The target is the molybdopterin synthase sulfur carrier subunit from the Asgard group, or possibly one domain of it.

Target sequence: MNVFVKLYATLRRFAPDDVELGGTFLVEIDTPTINGVLKSLGISAEQAKIIMVNGIRITDYNHNLSPNDTIVIFPPVGGG

Starting minibinder: QNHPSAEDLDLENPDDVLDYFRRFLREGVPPEEVRDMARIFANFLGEKSAEFRRELEEIIRAHEAQ

The predicted pose of the binder on its target:
């Protein structure tokens, strides 16, 4: 299943090298959940402070995704 | 006052959101990216969205003037 992902700030290092600044990229996931996206990208739950699906903040990492959903992820700040 | 933990970020509180973005600017996140992020967060602020956008733009411009 494919979803679109956009990573901000320090998380952009997990994006493919060919993605431009502020760009959205396609991710193929085996498990159709937030955790599935994080695992596919190598991002820990601690690094994914704020997650939005289609413009709605989702706090349940087992939230089910649909094909072509847009996932936006923001990191923590303050170096915690 | 504010705790050092990011766990306390309240997306419905414009002061918390402004502080979150101010920290990204200090970390070197480009202003155009910060503006793009702000469009997404404005959806959570409801009636406070316009004030947030004005205050954030002032913060960004002050940062760019340095």
């Amino acid at each position: 299943m494919n979803v679109f992902v956009k990573l901000y700030a320090t998380l952009r290092r997990f994006a493919p090298d060919d993605v431009e600044l502020g760009g959205t990229f396609l991710v193929e996931i085996d498990t159709p959940t937030i955790n599935g996206v994080l695992k596919s990208l190598g991002i820990s739950a601690e690094q994914a402070k704020i997650i939005m699906v289609n413009g709605i903040r989702i706090t349940d990492y087992n939230h089910n995704l649909s094909p072509n959903d847009t996932i936006v992820i923001f990191p923590p700040v303050g170096g915690g | 006052q504010n705790h050092p933990s990011a766990e306390d970020l309240d997306l419905e509180n414009p002061d918390d959101v402004l502080d979150y973005f101010r920290r990204f600017l200090r970390e070197g996140v480009p202003p155009e990216e910060v503006r793009d992020m702000a469009r997404i967060f404005a959806n959570f602020l409801g009636e406070k969205s316009a004030e947030f956008r004005r205050e954030l733009e002032e913060i960004i411009r002050a940062h760019e003037a340095q």

All structures and binding effects here are computed estimates that only experiments could confirm.

## Variant 1

The binder with Ala6Glu, Glu27Ala and Glu32Asn is predicted to be comparable to the starting design, which remains the baseline. Binder Glu6, in the N-terminal loop, only brushes target Lys49. Ala27 in helix 1 gives up faint contacts with target Thr10 and Gly78, and Asn32 in helix 2 leaves target Leu21. A new backbone hydrogen bond from binder Ser5 to target Lys49 may offset these losses.

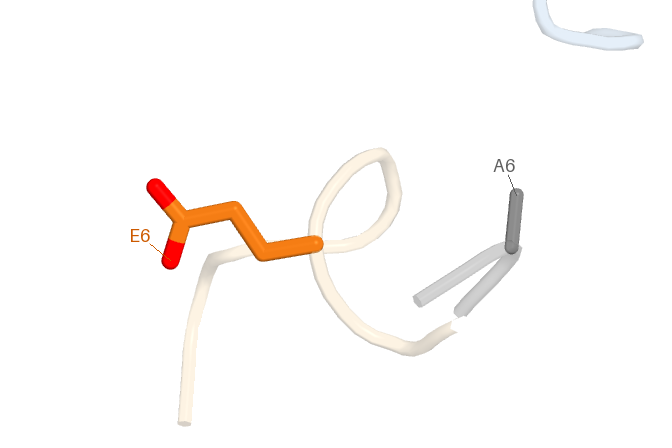
Ala6Glu, with the old binder laid onto the new pose, the old side chain gray and the new orange; target residues, blue in close-ups, are too distant to appear. In every panel, a dashed line is a polar contact in that particular model; the text counts only contacts that most of the models share.

## Variant 2

The Leu9Val variant is predicted to bind about as well as the baseline and is not kept. Either side chain merely grazes target Ile50 and Arg57 from the loop, and a new salt bridge between binder Asp8 and target Lys49 brings no evident gain.

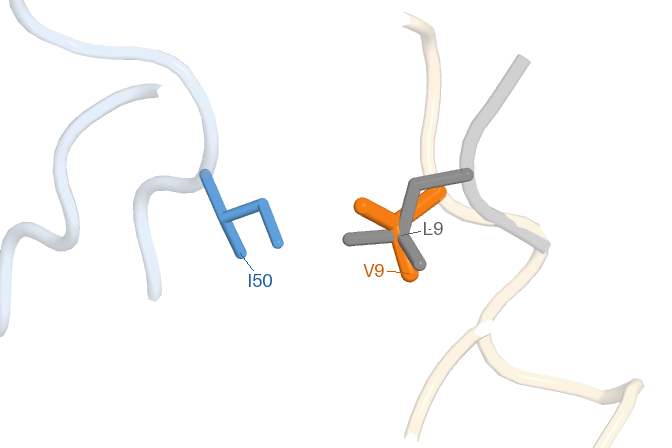
Leu9Val beside target Ile50.

## Variant 3

Asp16Gln, Arg23Gly and Glu55Arg render the binder more potent in prediction, and all enter the baseline. In helix 1, Gly23 loses most of the contact that arginine makes with target Val77, while binder positions 16 and 55 have no steady target partner before or after. The contacts do not explain the gain.

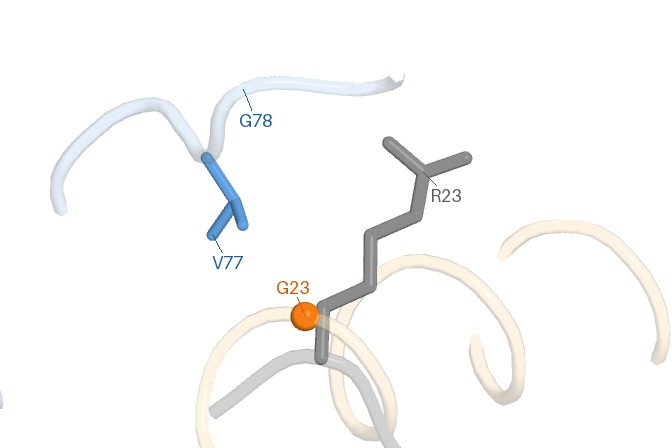
Arg23Gly with target Val77 and Gly78.

## Variant 4

When Asp36His goes into the binder, predicted affinity rises, and the replacement is kept. From helix 2, aspartate forms a salt bridge with target Lys6 and both hydrogen-bonds to and rests against target Tyr8. Histidine loses the bridge, preserves both Tyr8 interactions and reaches target Leu21 and Gly22, although binder Glu33 slips off Tyr8. The ring probably helps by covering more surface while still offering a polar atom.

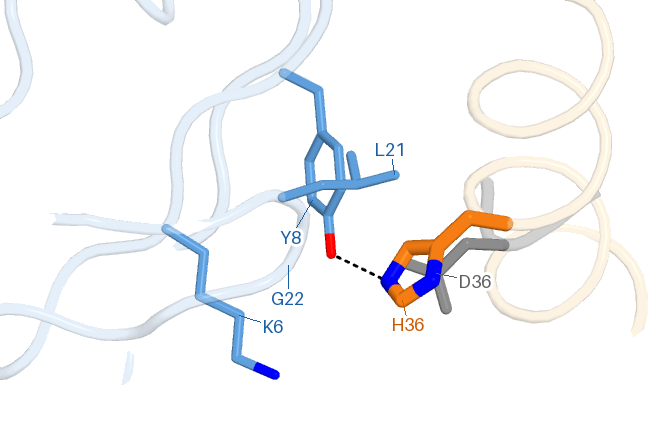
Asp36His with target Lys6, Tyr8, Leu21 and Gly22.

## Variant 5

The Ala6Ser, Tyr20Lys and Phe41Ile variant is weighed against the baseline, and its predicted binding is judged far worse. No reliable pose emerges. In the baseline, binder Ala6 has no steady contact, but Tyr20 in helix 1 lies against target Ile50 and Val77 and hydrogen-bonds to the Pro75 backbone. Binder Phe41 in helix 2 covers target Ile50, Met52 and Phe74. Placing lysine's charge on this nonpolar surface is a plausible cause, though the β-branched isoleucine may contribute.

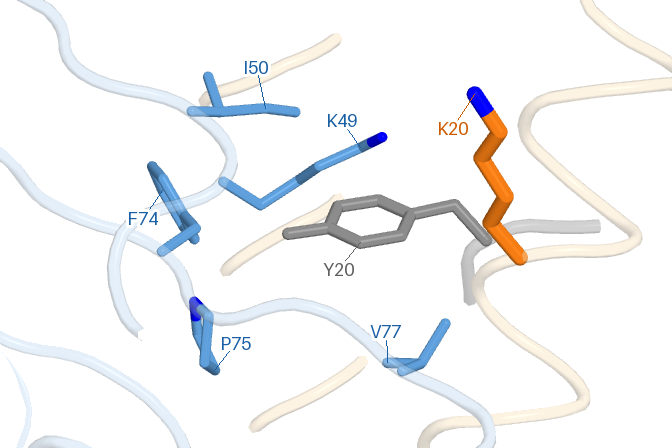
Tyr20Lys laid onto the earlier pose, with target Lys49, Ile50, Phe74, Pro75 and Val77.

## Variant 6

For Ser5Ala, Glu33Asp and Phe44Met, the prediction is much worse binding. In helix 2, Asp33 retains glutamate's salt bridge to target Arg12 and contact with Leu21, but loses the hydrogen bond to the Ala9 backbone, presumably because it is one methylene shorter. Binder His36 also loses its hydrogen bond to target Tyr8. Binder Met44 still meets target Met52 and position 5 stays unengaged, so Asp33 is the leading suspect.

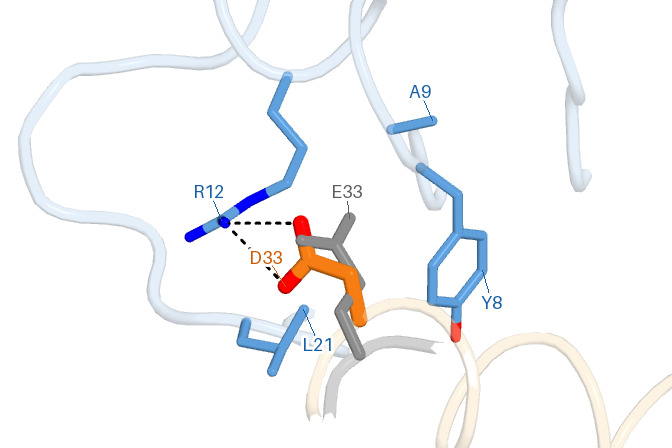
Glu33Asp with target Tyr8, Ala9, Arg12 and Leu21.

## Variant 7

The binder with Asn2Pro, Phe24Leu and Phe41Leu is a far stronger predicted hit and becomes the baseline. Pro2 lightly touches target Thr59 and Asp60. Leu24 in helix 1 keeps target Val77 but releases Ala9 and Pro75, while Leu41 retains target Ile50, Met52 and Phe74.

Elsewhere, binder Tyr20 gains target Phe74, binder Met37 gains target Ala9, and binder Asp8 forms a salt bridge with target Lys49. The smaller leucines may let their neighbours settle closer, but no single replacement can be credited.

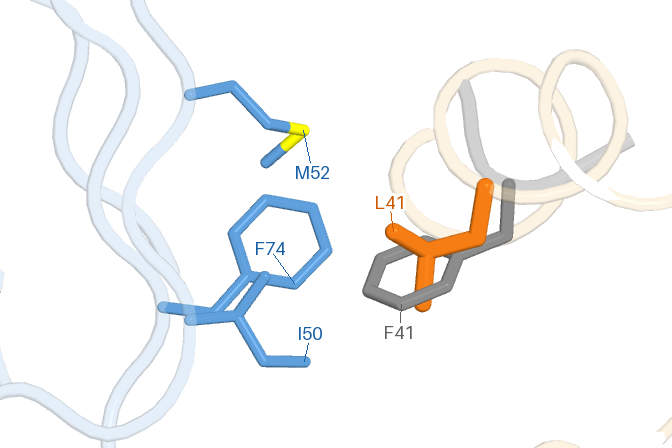
Phe41Leu with target Ile50, Met52 and Phe74.

## Variant 8

The Ser5Pro, Asp19Ser and Ala50Pro variant is predicted to bind worse than the baseline. Binder position 5 loses its backbone hydrogen bond to target Lys49, perhaps because proline restricts the loop. Positions 19 and 50 make no steady target contact, although a proline could disturb helix 3.

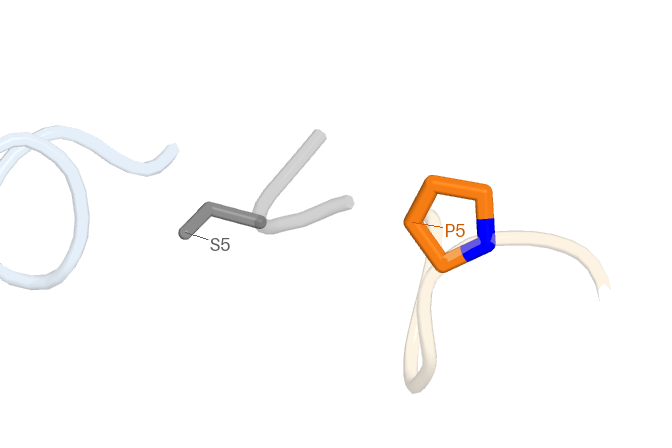
Ser5Pro, with the old binder laid onto the new pose and no target residue near enough to draw.

## Variant 9

Ser5Gln, Tyr20Phe and Glu33Met are expected to render the binder far less potent, and the complex cannot be modelled with confidence. Phe20 lacks the hydroxyl that bonds to the backbone of target Pro75, and Met33 cannot reproduce glutamate's polar links to target Ala9 and Arg12. Similar bulk appears insufficient, though the loop replacement may also matter.

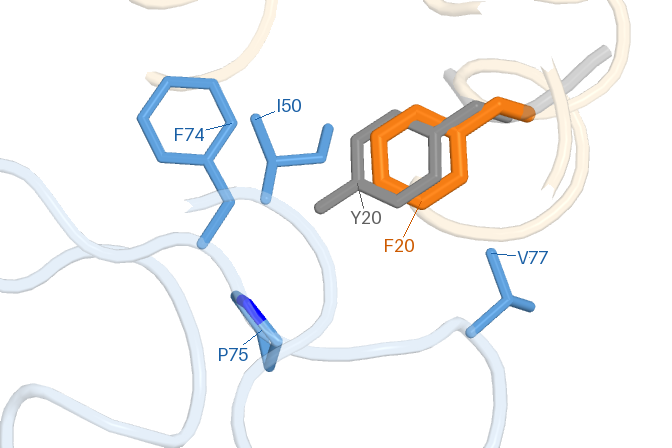
Tyr20Phe laid onto the earlier pose, with target Ile50, Phe74, Pro75 and Val77.

## Variant 10

When Asn43Pro goes into the binder, predicted affinity holds, and the baseline is unchanged. Neither residue has a steady target contact. Proline usually strains a helix, but this site in helix 2 seems to tolerate it.

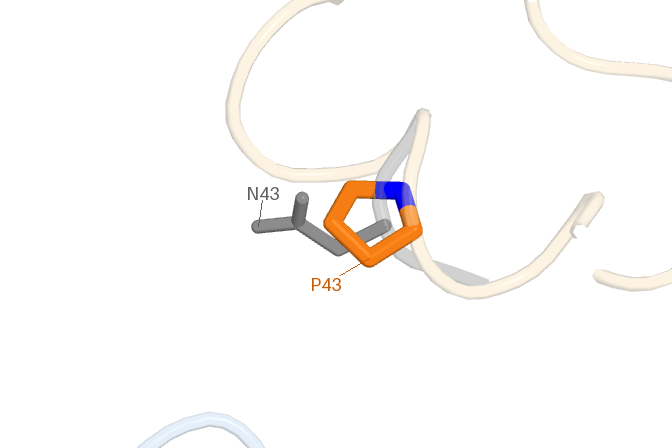
Asn43Pro, with no target residue close enough to show.

## Variant 11

Set against the baseline, the Glu33Tyr, Ile40Leu and Phe44Tyr variant is judged far worse in computed binding. Its placement is uncertain, leaving only the old contacts as evidence. Tyr33 cannot form the salt bridge to target Arg12. Binder Ile40 normally sits on target Tyr8, Met52 and Phe74, and binder Phe44 on target Met52 and Arg57, so altered branching and an added hydroxyl could also upset the fit.

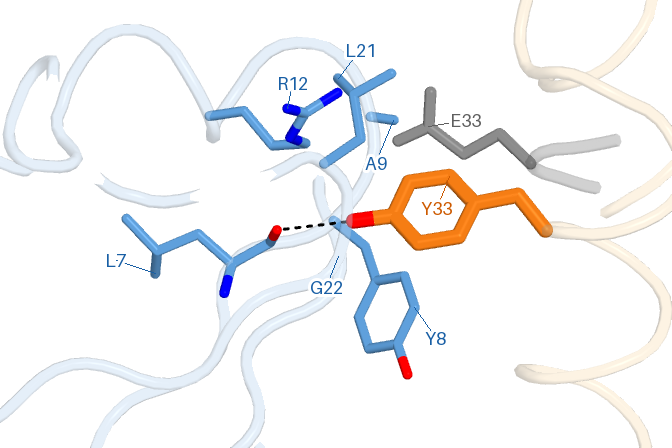
Glu33Tyr with target Tyr8, Ala9, Arg12, Leu21 and their neighbours.

## Variant 12

The forecast for Ser5Leu, Glu33Met and Met37Val is much weaker binding. There is again no dependable pose. Binder position 33 loses its carboxylate, while valine, short and less suited to a helix, probably cannot span target Tyr8, Ala9 and Phe74 as Met37 does.

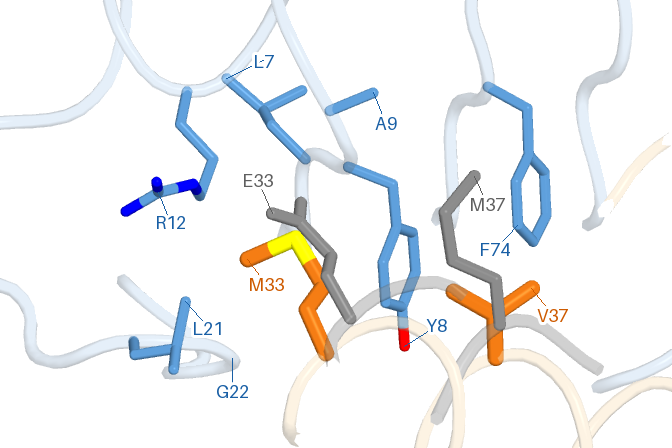
Glu33Met and Met37Val with target residues including Tyr8, Ala9, Arg12 and Phe74.

## Variant 13

The binder with Glu33Asp, Leu41Thr and Phe44Tyr is a far weaker predicted hit than the baseline. Asp33 holds target Arg12 but loses Ala9 and Leu21. The small, polar Thr41 leaves target Ile50 and Met52 and scarcely reaches Phe74. New hydrogen bonds from binder Tyr44 and Ser5 to the backbones of target Gly55 and Ala48, respectively, apparently cannot repay these losses.

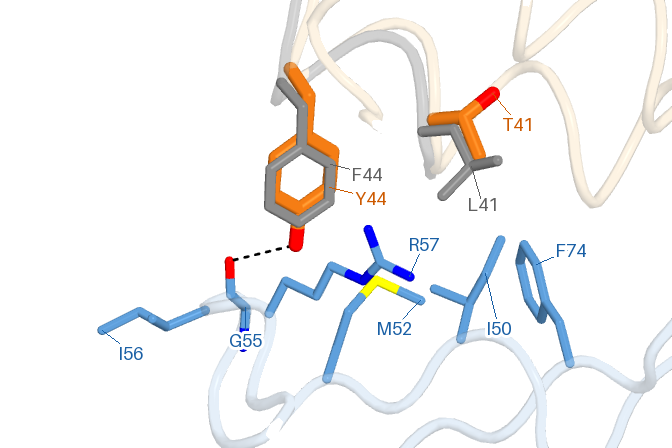
Phe44Tyr and Leu41Thr with target residues including Ile50, Met52, Gly55 and Phe74.

## Variant 14

The Pro2Ala, Gly23Asp and Met37Phe variant is predicted to bind far worse. Phe37 keeps target Phe74 but loses Tyr8 and Ala9, suggesting that a rigid ring fits less well than flexible methionine. However, Asp23 also brings a charge against target Val77, and Ala2 loses the light contact with target Thr59 and Asp60.

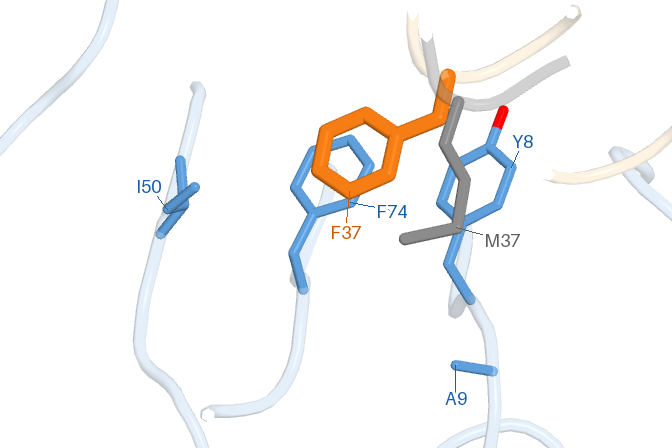
Met37Phe with target Tyr8, Ala9, Ile50 and Phe74.

## Variant 15

His3Thr, Leu9Ile and Glu33Ala are computed to leave the binder far less potent. Ile9 preserves leucine's contacts with target Lys49, Ile50 and Arg57, so the cause probably lies elsewhere. Thr3 loses packing against target Ala45 and Tyr61 and a backbone hydrogen bond with Thr59. Ala33 retains none of glutamate's contacts, and binder His36 loses its hydrogen bond to target Tyr8.

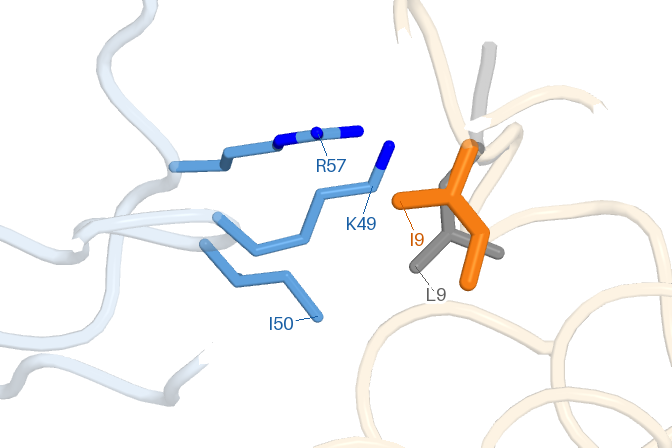
Leu9Ile with target Lys49, Ile50 and Arg57.

## Variant 16

When Ala6Glu, Leu11Arg and Leu24Phe go into the binder, predicted affinity falls sharply. Phe24 regains target Ala9 and Pro75, but the binder's loop loses contacts: Glu6 lacks the backbone hydrogen bond to target Arg57, and Arg11 abandons leucine's place against target Ile50 and Arg57. Repulsion between the arginines is plausible, although the returning phenylalanine may carry its own cost.

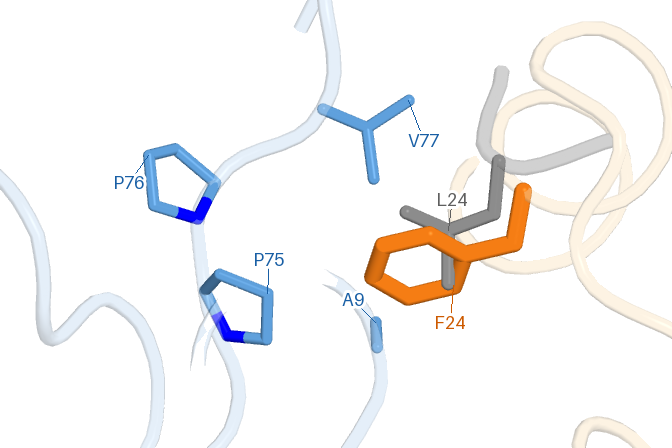
Leu24Phe with target Ala9, Pro75, Pro76 and Val77.

## What the target asks of a binder

The best design is variant 7, predicted to bind far better than the start, with a confidently modelled interface. It carries Asn2Pro, Asp16Gln, Arg23Gly, Phe24Leu, Asp36His, Phe41Leu and Glu55Arg.

Final sequence: QPHPSAEDLDLENPDQVLDYFRGLLREGVPPEEVRHMARILANFLGEKSAEFRRRLEEIIRAHEAQ

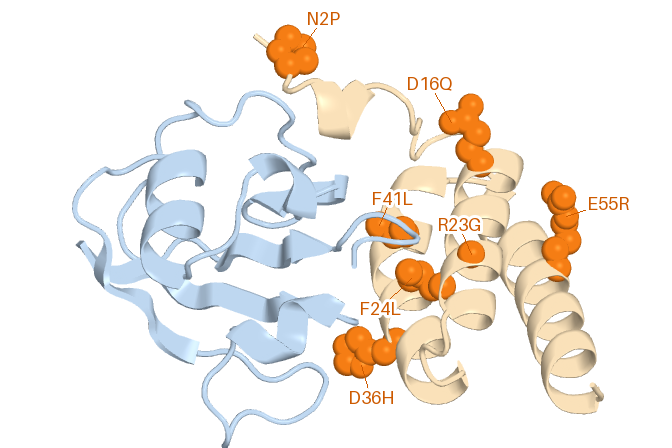
The final complex, with the target pale blue, the binder pale orange and side chains that differ from the start as orange spheres.

The predictions favor a nonpolar face on binder helix 2, with flexible Met37, aliphatic Ile40 and Leu41, and aromatic Phe44 covering target Tyr8, Ile50, Met52 and Phe74. Binder Leu24 extends this surface to target Val77. Well-placed polar groups border it: binder Tyr20 bonds to the target Pro75 backbone, binder His36 to target Tyr8, and binder Glu33 to both target Arg12 and the Ala9 backbone. The binder's loop adds packing from His3, Leu9 and Leu11, an Asp8 salt bridge, and backbone hydrogen bonds to target Lys49, Arg57 and Thr59.

Only Asp36His shows its predicted benefit in isolation, so the other preferences are inferred from combined replacements. Every variant that replaces binder Tyr20, Glu33, Met37 or Phe44 fares far worse. The predictions also argue against charge at binder position 11, a small polar residue at 41, and loop changes that sacrifice backbone hydrogen bonds.